# Nanobody substitutions against a bacterial RNA-binding S4 domain-containing protein

The surface covered by the binder was a patch of β-strands and adjoining loops on a bacterial RNA-binding S4 domain-containing protein, where exposed hydrophobic side chains lay among charged ones. The binder was a nanobody (VHH).

Target sequence: MKVTGSERCGLRLDLFLKRCGILKRRTWAQEACERGMVFVDGRKAKPSMLVRPGQRVLLDLVDRTIEVEVLGVPPKAPARGEREKYYRILSERTKVLPL

Starting binder sequence: QVQLVETGGGLVQPGGSLRLSCTASGYTSNIPFMNWVRQAPGKGLEWLSGIIVFSGSTYYVDSVKGRFTISRDNAKNTLYLQMNSLQPDDTAVYFCARGPGVGDVDEYDYWGQGTQVTVSS

Co-folded model of the target and the binder:
């Protein structure tokens, strides 16, 4: 039996963040990536980067820092109560903003 | 305003170990990544390892996995690199550095002055 590579297609990072409700709008996910606020496995990521289960996504936003592990990629927007089956929060910290 | 100071370099025999330290002053907890980078004589910069400061998540280049361990003591604002099983090709100046993420040294904005590690019989 031949061992095949991953049969799981990745999902664009901007769509993953939007569908999981981590960011409410896809355009906010795209802008955060373009401003250098989003990292996949420690590397700055474009909104089009494909993410897969097992990867870690860090959002270093103005008001907070969130790190999640990708558990799955939602094929369509999940129901609100189903979103958390696709990621796990590894850490979250609110930032003190300068005035 | 961040200042980074490396210590702990020196001369060691092949197979030996060293622990490098990098003490930050002026540092804030809002800087998410700290990194170790080295430069061998006549060569370019090589990223070795990085850590997310607030979570402790760590990353390594494949060539040092299992031999080098990055860690951080948040109370002392100190980053460490434990280096085991050192070989002559580990001879380099070792820097700690801050930047956006791991791996892309061209984007790092704060660097220490470096500490020399020499592995020789």

All structures and effects on binding here were computed predictions, presumably reasonable but never measured. Residues were numbered sequentially along each chain, not by an antibody scheme.

In the starting binder's first recognition loop, CDR1, N30 hydrogen-bonded to target R93, P32 rested against target D60, and F33 lay across target F39, G42 and L58. In CDR2, F54 met target T65 and R93, S55 and S57 hydrogen-bonded to target E67, and Y59 covered target D41 and G42. In CDR3, P100 touched target F39 and K44, V102 made a backbone-to-backbone hydrogen bond with target G42, and E107 formed a salt bridge with target K44.

Each mutant was made from, and compared with, the template: the best design up to that point. All substitutions were in the binder.

1. With I52Y, Y59D, V102I and G103W made together, recognition of the target was predicted to deteriorate. In the template, Y59 and V102 leaned on the target loop around G42, while I52 grazed target L58 and E67, and G103 grazed target R43. The mutant had no reliable binding pose. Added bulk, or an aspartate close to target D41, may have been responsible, but no substitution could be singled out.

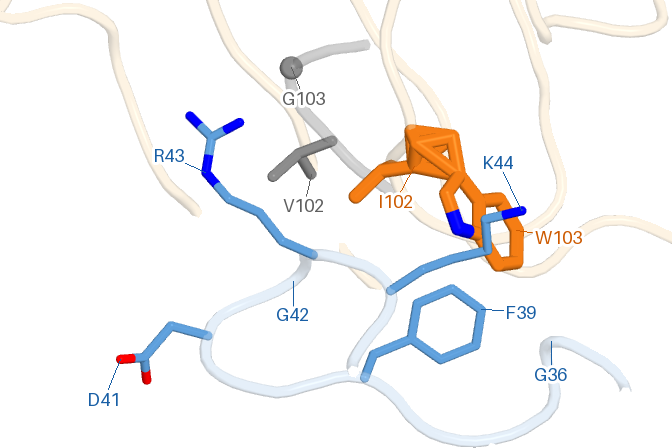
V102I and G103W laid onto the template's pose, with old side chains gray, new ones orange, and target residues, including F39, G42 and R43, blue. In every panel, a dashed line is a polar contact in that particular model; the description keeps to bonds found in a majority of the models.

2. G101N rendered the binder less potent in the prediction. This CDR3 glycine had only brushed target F39 and G42, and the asparagine mutant could not be placed with confidence. Glycine takes little room and allows unusual backbone angles, and either property may have mattered beside the hydrogen bond made by binder V102.

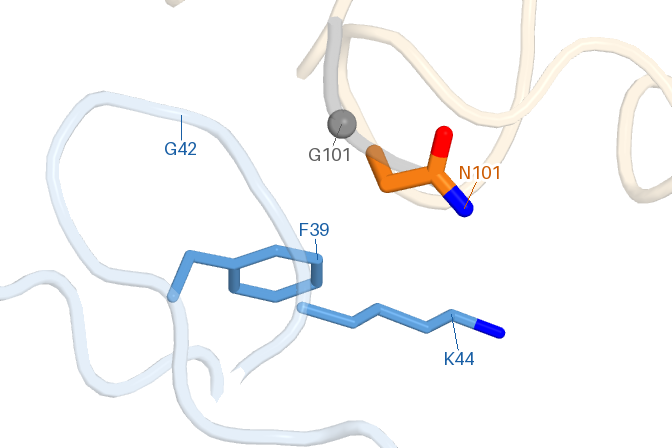
G101N with target F39, G42 and K44.

3. P32G, S55N, Y59R and P100T, spread over all three CDRs, weakened predicted binding. The prolines had rested on target D60, F39 and K44, the serine had bonded to target E67, and the tyrosine had covered target D41 and G42. No dependable pose emerged. Losing the prolines might have loosened the loops, though that could not be separated from the other changes.

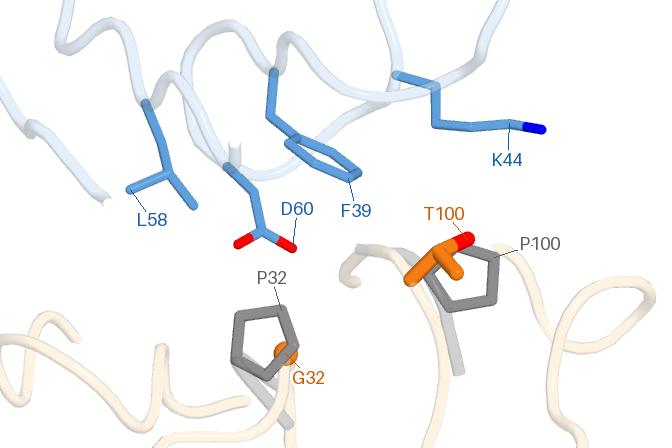
P100T and P32G laid onto the template's pose, with target F39, K44, L58 and D60.

4. Consider S55Y. Relative to the template, computed affinity was lowered. The small CDR2 serine had hydrogen-bonded to E67 on a target strand. Tyrosine also carries a hydroxyl, but at the far end of a ring, where it probably could not serve the same purpose. Its actual contacts remained uncertain.

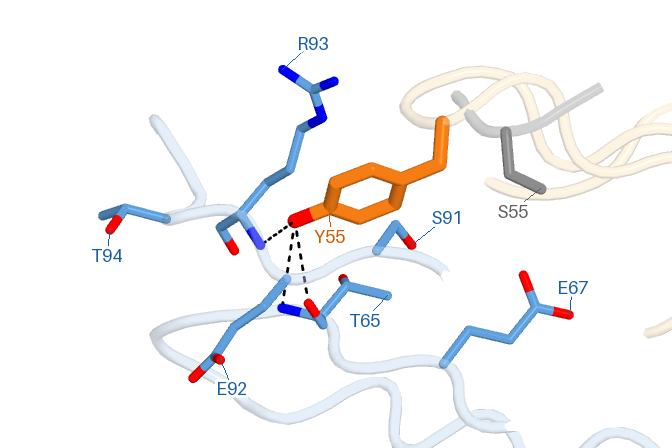
S55Y with target T65, E67, S91 and R93.

5. The S55T mutant's predicted affinity sank below the template's. Threonine keeps a hydroxyl at serine's distance from the backbone and adds only a methyl group, yet no convincing pose was found. One inference was that the site beside target E67 had little tolerance for a branched side chain.

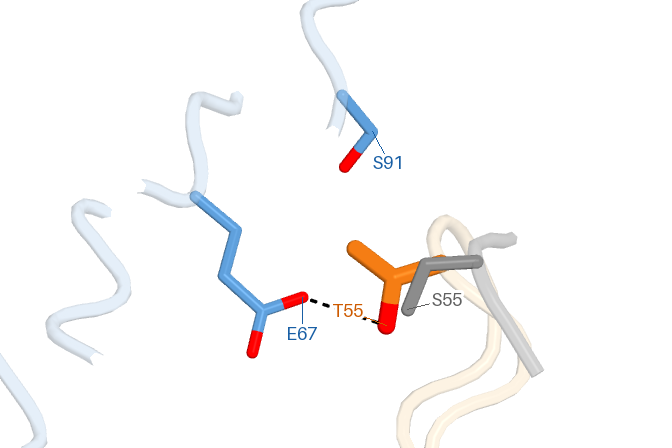
S55T with target E67 and S91.

6. As I read the prediction, P32R was a loss for binding. The CDR1 proline had sat against target D60, and an arginine might in principle have paired with that acid. No trustworthy pose supported such a pair. The compact, rigid ring was perhaps worth more here than a complementary charge on a long, flexible chain.

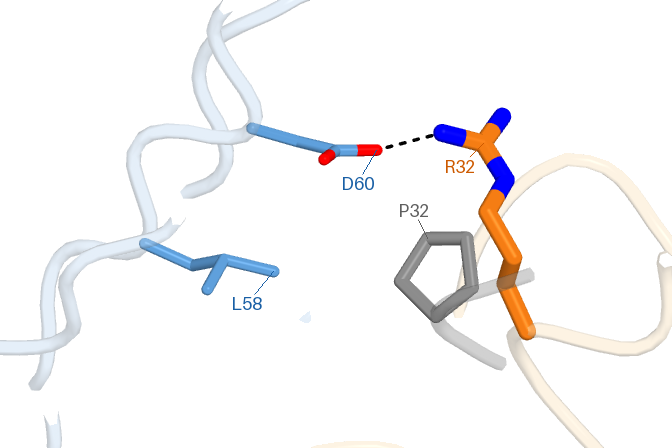
P32R with target L58 and D60.

7. Once S29I, I52K, S57Q and Y59V were made, modelled recognition of the target worsened. S29 had skimmed target R93, I52 had skimmed target L58 and E67, S57 had bonded to target E67, and Y59 had lain on target D41 and G42. The new contacts could not be established. Reshaping so much of CDR2 plausibly spoiled its fit, but the blame could not be divided.

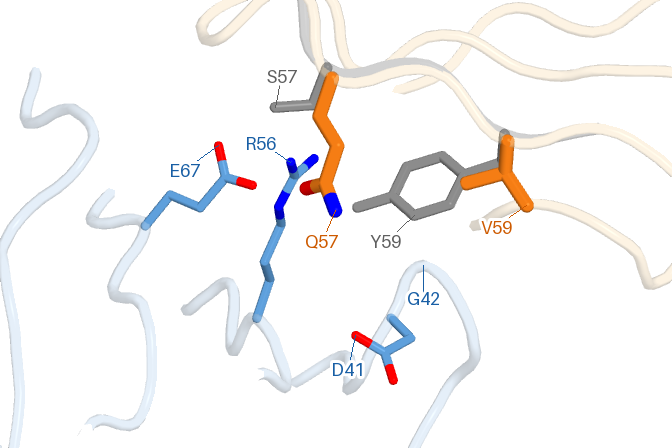
Y59V and S57Q laid onto the template's pose, with target D41, G42, R56 and E67.

8. F33T left the binder with lower predicted potency. The CDR1 phenylalanine had spanned target F39, G42 and L58, a hydrophobic patch well suited to an aromatic ring. Threonine, shorter and more polar, presumably could not cover it, and the mutant had no well-defined pose.

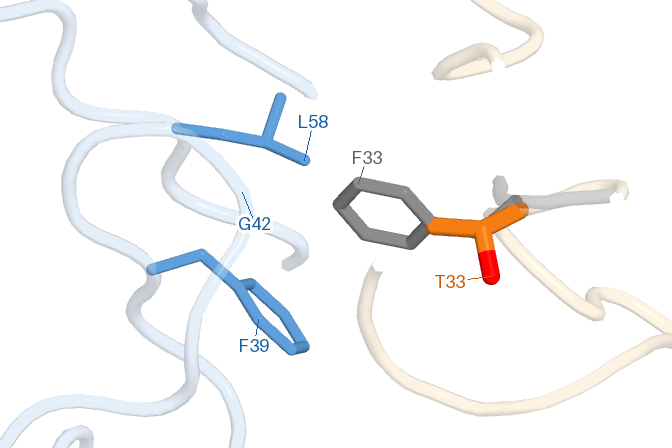
F33T laid onto the template's pose, with target F39, G42 and L58.

9. S55R, a positive charge in CDR2, weakened computed binding. It removed the serine's hydrogen bond to target E67, and no credible pose showed a salt bridge in its place. Together with the tyrosine and threonine mutants, this suggested that small size mattered at position 55. The starting design was still the template.

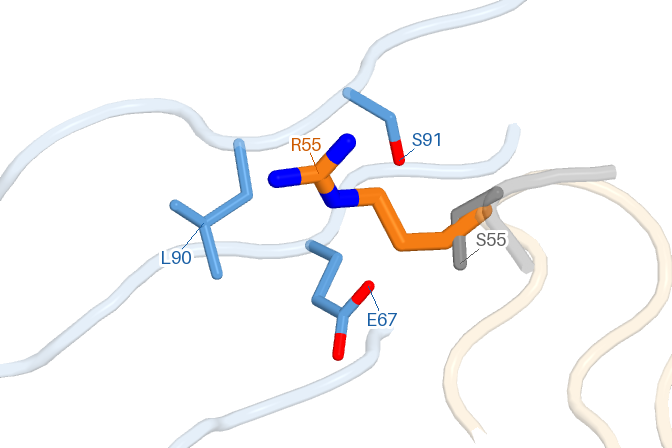
S55R with target E67, L90 and S91.

10. Consider P100A. Predicted affinity was raised far above the template's, and this mutant became the new template. The CDR3 proline had touched target F39 and K44, whereas alanine touched only F39, and binder F33 also lost its contact with target G42. These losses did not explain the gain. Removing the proline ring may have let the loop settle more favorably in this background.

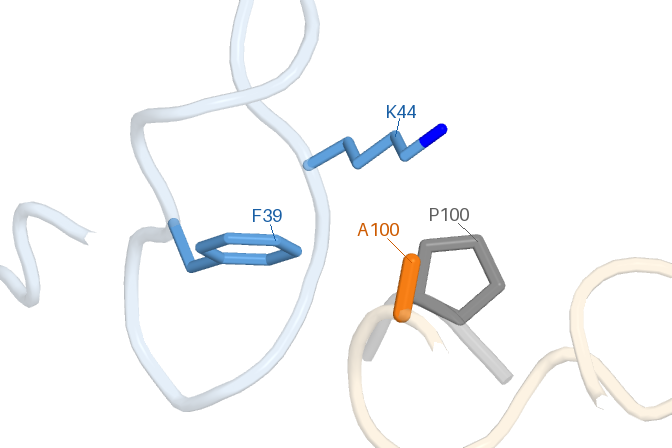
P100A with target F39 and K44.

11. For the mutant carrying I52V, A100G, V102F and G103R, expected affinity fell far below the template's. I52 had leaned on target L58, A100 on target F39 and V102 on target G42, with G103 just reaching target R43. The mutant's pose was unresolved. Loss of the alanine methyl, crowding by phenylalanine and repulsion between arginines were all possible causes, none tested separately.

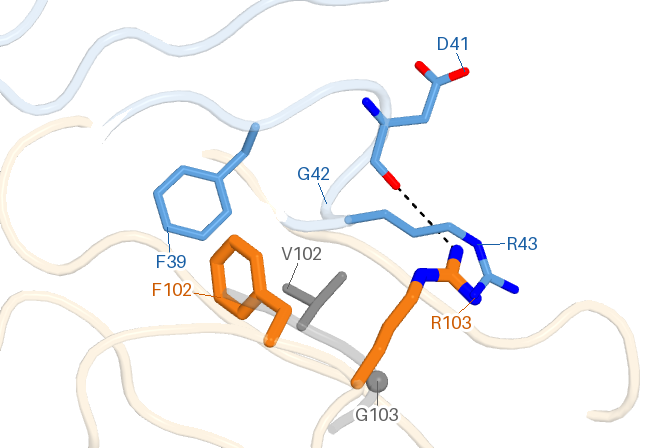
V102F and G103R with target F39, D41, G42 and R43.

12. To my eye, S29F, F54I, A100P and Y108F amounted to a large loss for predicted binding. Neither S29 nor Y108 had held a steady target contact, but F54 had lain against target T65 and R93, and A100 against target F39. No reliable pose remained. Restoring the proline may have hurt, as may removing an aromatic face suited to lying along an arginine.

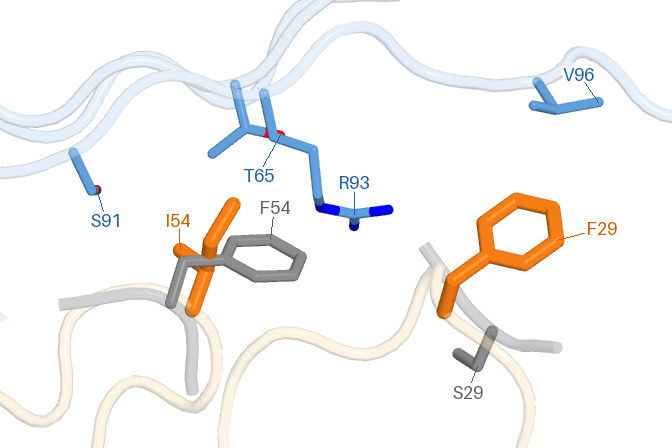
F54I and S29F with target T65, S91, R93 and V96.

13. When I31P was made, recognition of the target was predicted to decline. Neither isoleucine nor proline at this CDR1 position kept in steady touch with the target, but neighboring N30 lost its packing against target K95. The effect was therefore probably indirect, passed along through the shape of the loop.

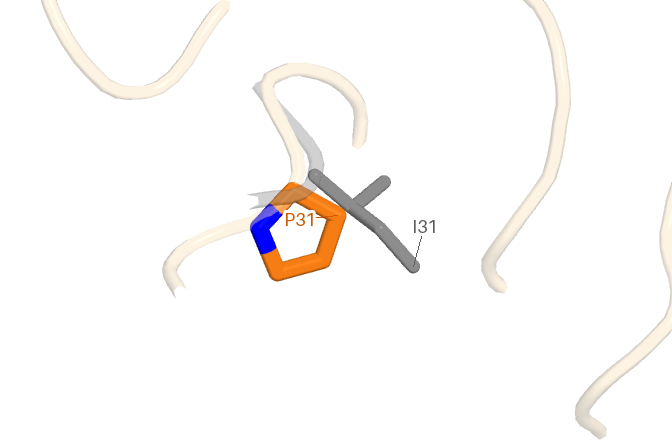
I31P, with no target residue close enough to be drawn.

14. S29F, I31P, V105P and D106E rendered the binder more potent in the prediction, and all four were carried into the template. P31 now brushed target D60, while the other three positions still made no lasting target contact. Binder N30 exchanged its packing against target K95 for a hydrogen bond, and binder F33 lost contact with target L58. Altered loop shapes may have helped, but no single substitution could be credited. I31P, unfavorable alone, was at least tolerated in this company.

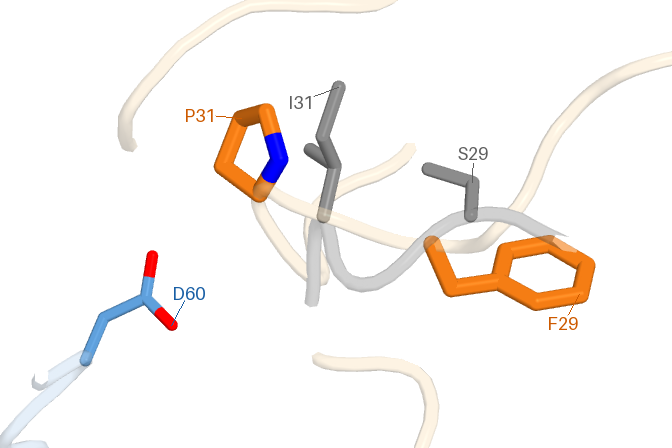
S29F and I31P with target D60.

15. The A100P mutant's computed affinity stayed about level with the template's, so alanine was kept. Proline retained the contact with target F39 and regained the one with target K44. Alanine's large advantage in mutant 10 thus seemed to depend on the rest of the binder, which had since changed in both CDR1 and CDR3.

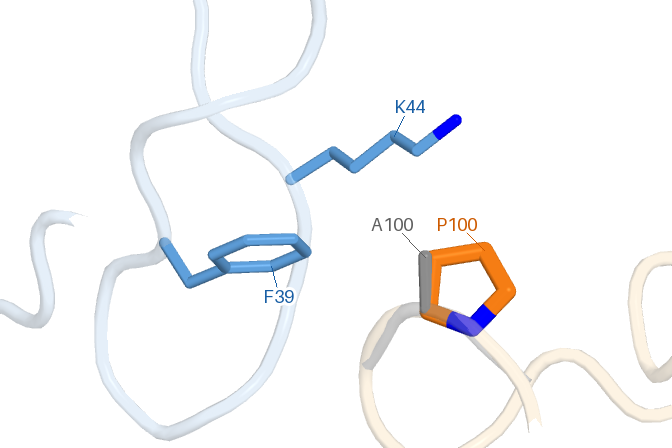
A100P with target F39 and K44.

16. As I saw it, Y59H was a heavy loss for modelled binding. The CDR2 tyrosine had rested against D41 in the target loop, and the histidine mutant could not be reliably positioned. A smaller, more polar ring apparently could not stand in for tyrosine. Earlier mutants had changed Y59 only in combination, so this one isolated its importance.

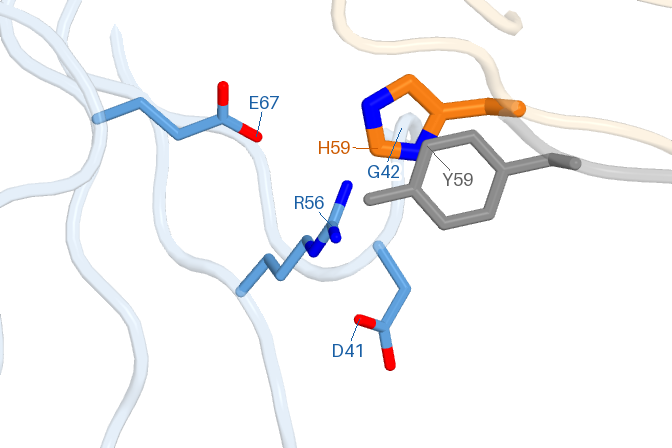
Y59H with target D41, G42, R56 and E67.

17. With I52V made, recognition of the target was expected to improve, and the mutant became the template. Valine kept isoleucine's contacts with target L58 and E67, while binder F33 regained target L58 and binder S57 gained packing against target R56. Trimming one carbon from CDR2 may have let its neighbors sit closer. The same substitution had been part of mutant 11, a reminder that a poor combination can hide a useful member.

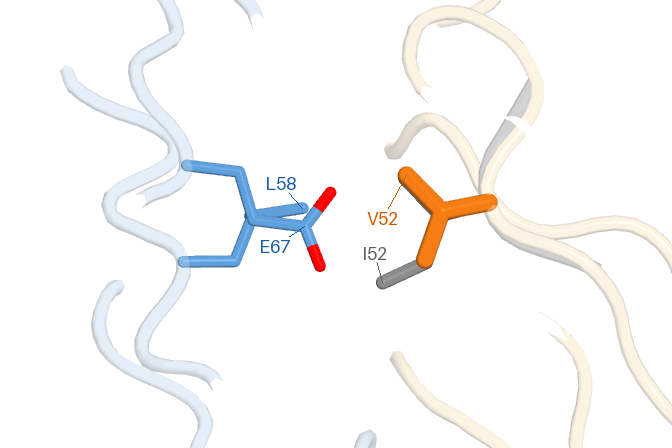
I52V with target L58 and E67.

18. Consider N30W, P31H, P32V and S57E. Relative to the template, predicted affinity was greatly lowered. W30 lacked the hydrogen bond to target K95 and H31 lost the slight touch on target D60, although V32 still met target L58 and D60. E57 formed a salt bridge with target R56 in place of serine's hydrogen bonds to target R56 and E67. Binder V52 also lost its packing against target E67, and binder S55 its packing against target L90. Repulsion between the new glutamate and target E67 may have contributed, but the CDR1 changes could equally have done so.

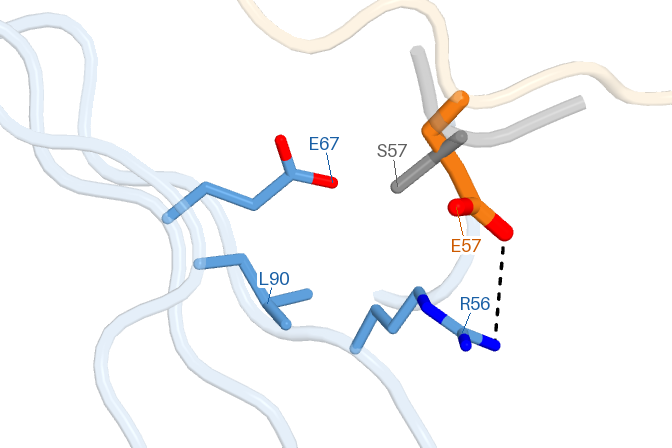
S57E with target R56, E67 and L90.

The best design overall was mutant 17, which carried S29F, I31P, I52V, P100A, V105P and D106E. It was predicted to bind far better than the starting design, and its interface was modelled with confidence.

Final binder sequence: QVQLVETGGGLVQPGGSLRLSCTASGYTFNPPFMNWVRQAPGKGLEWLSGIVVFSGSTYYVDSVKGRFTISRDNAKNTLYLQMNSLQPDDTAVYFCARGAGVGDPEEYDYWGQGTQVTVSS

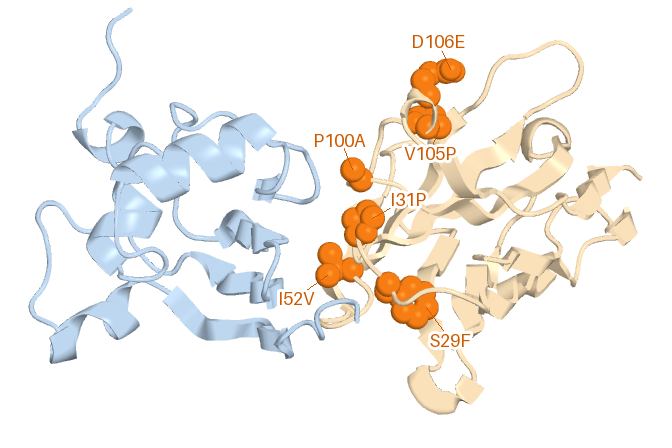
The whole final complex, with the target pale blue, the binder pale orange, and side chains that differ from the start as orange spheres.

The predictions favored a binder that covered target F39 and L58 with an aromatic F33, supported by compact side chains: P32, V52, and alanine at position 100, where proline did about as well in a later background. They favored small hydroxyl side chains, S55 and S57, beside target E67, and tyrosine at position 59 against target D41. The best design also kept F54 against target T65 and R93, N30 bonded to target K95, and the V102 backbone bonded to target G42, although these positions, like S57, were never changed alone.

The predictions disfavored enlarging binder S55 or G101, shrinking F33 or Y59, and placing arginine at position 32 or 55 despite a target acid nearby. They favored preserving the aromatic and hydrogen-bonding residues while making small trims beside them and adjusting loop positions with little direct contact, where the value of a substitution could depend on those made with it.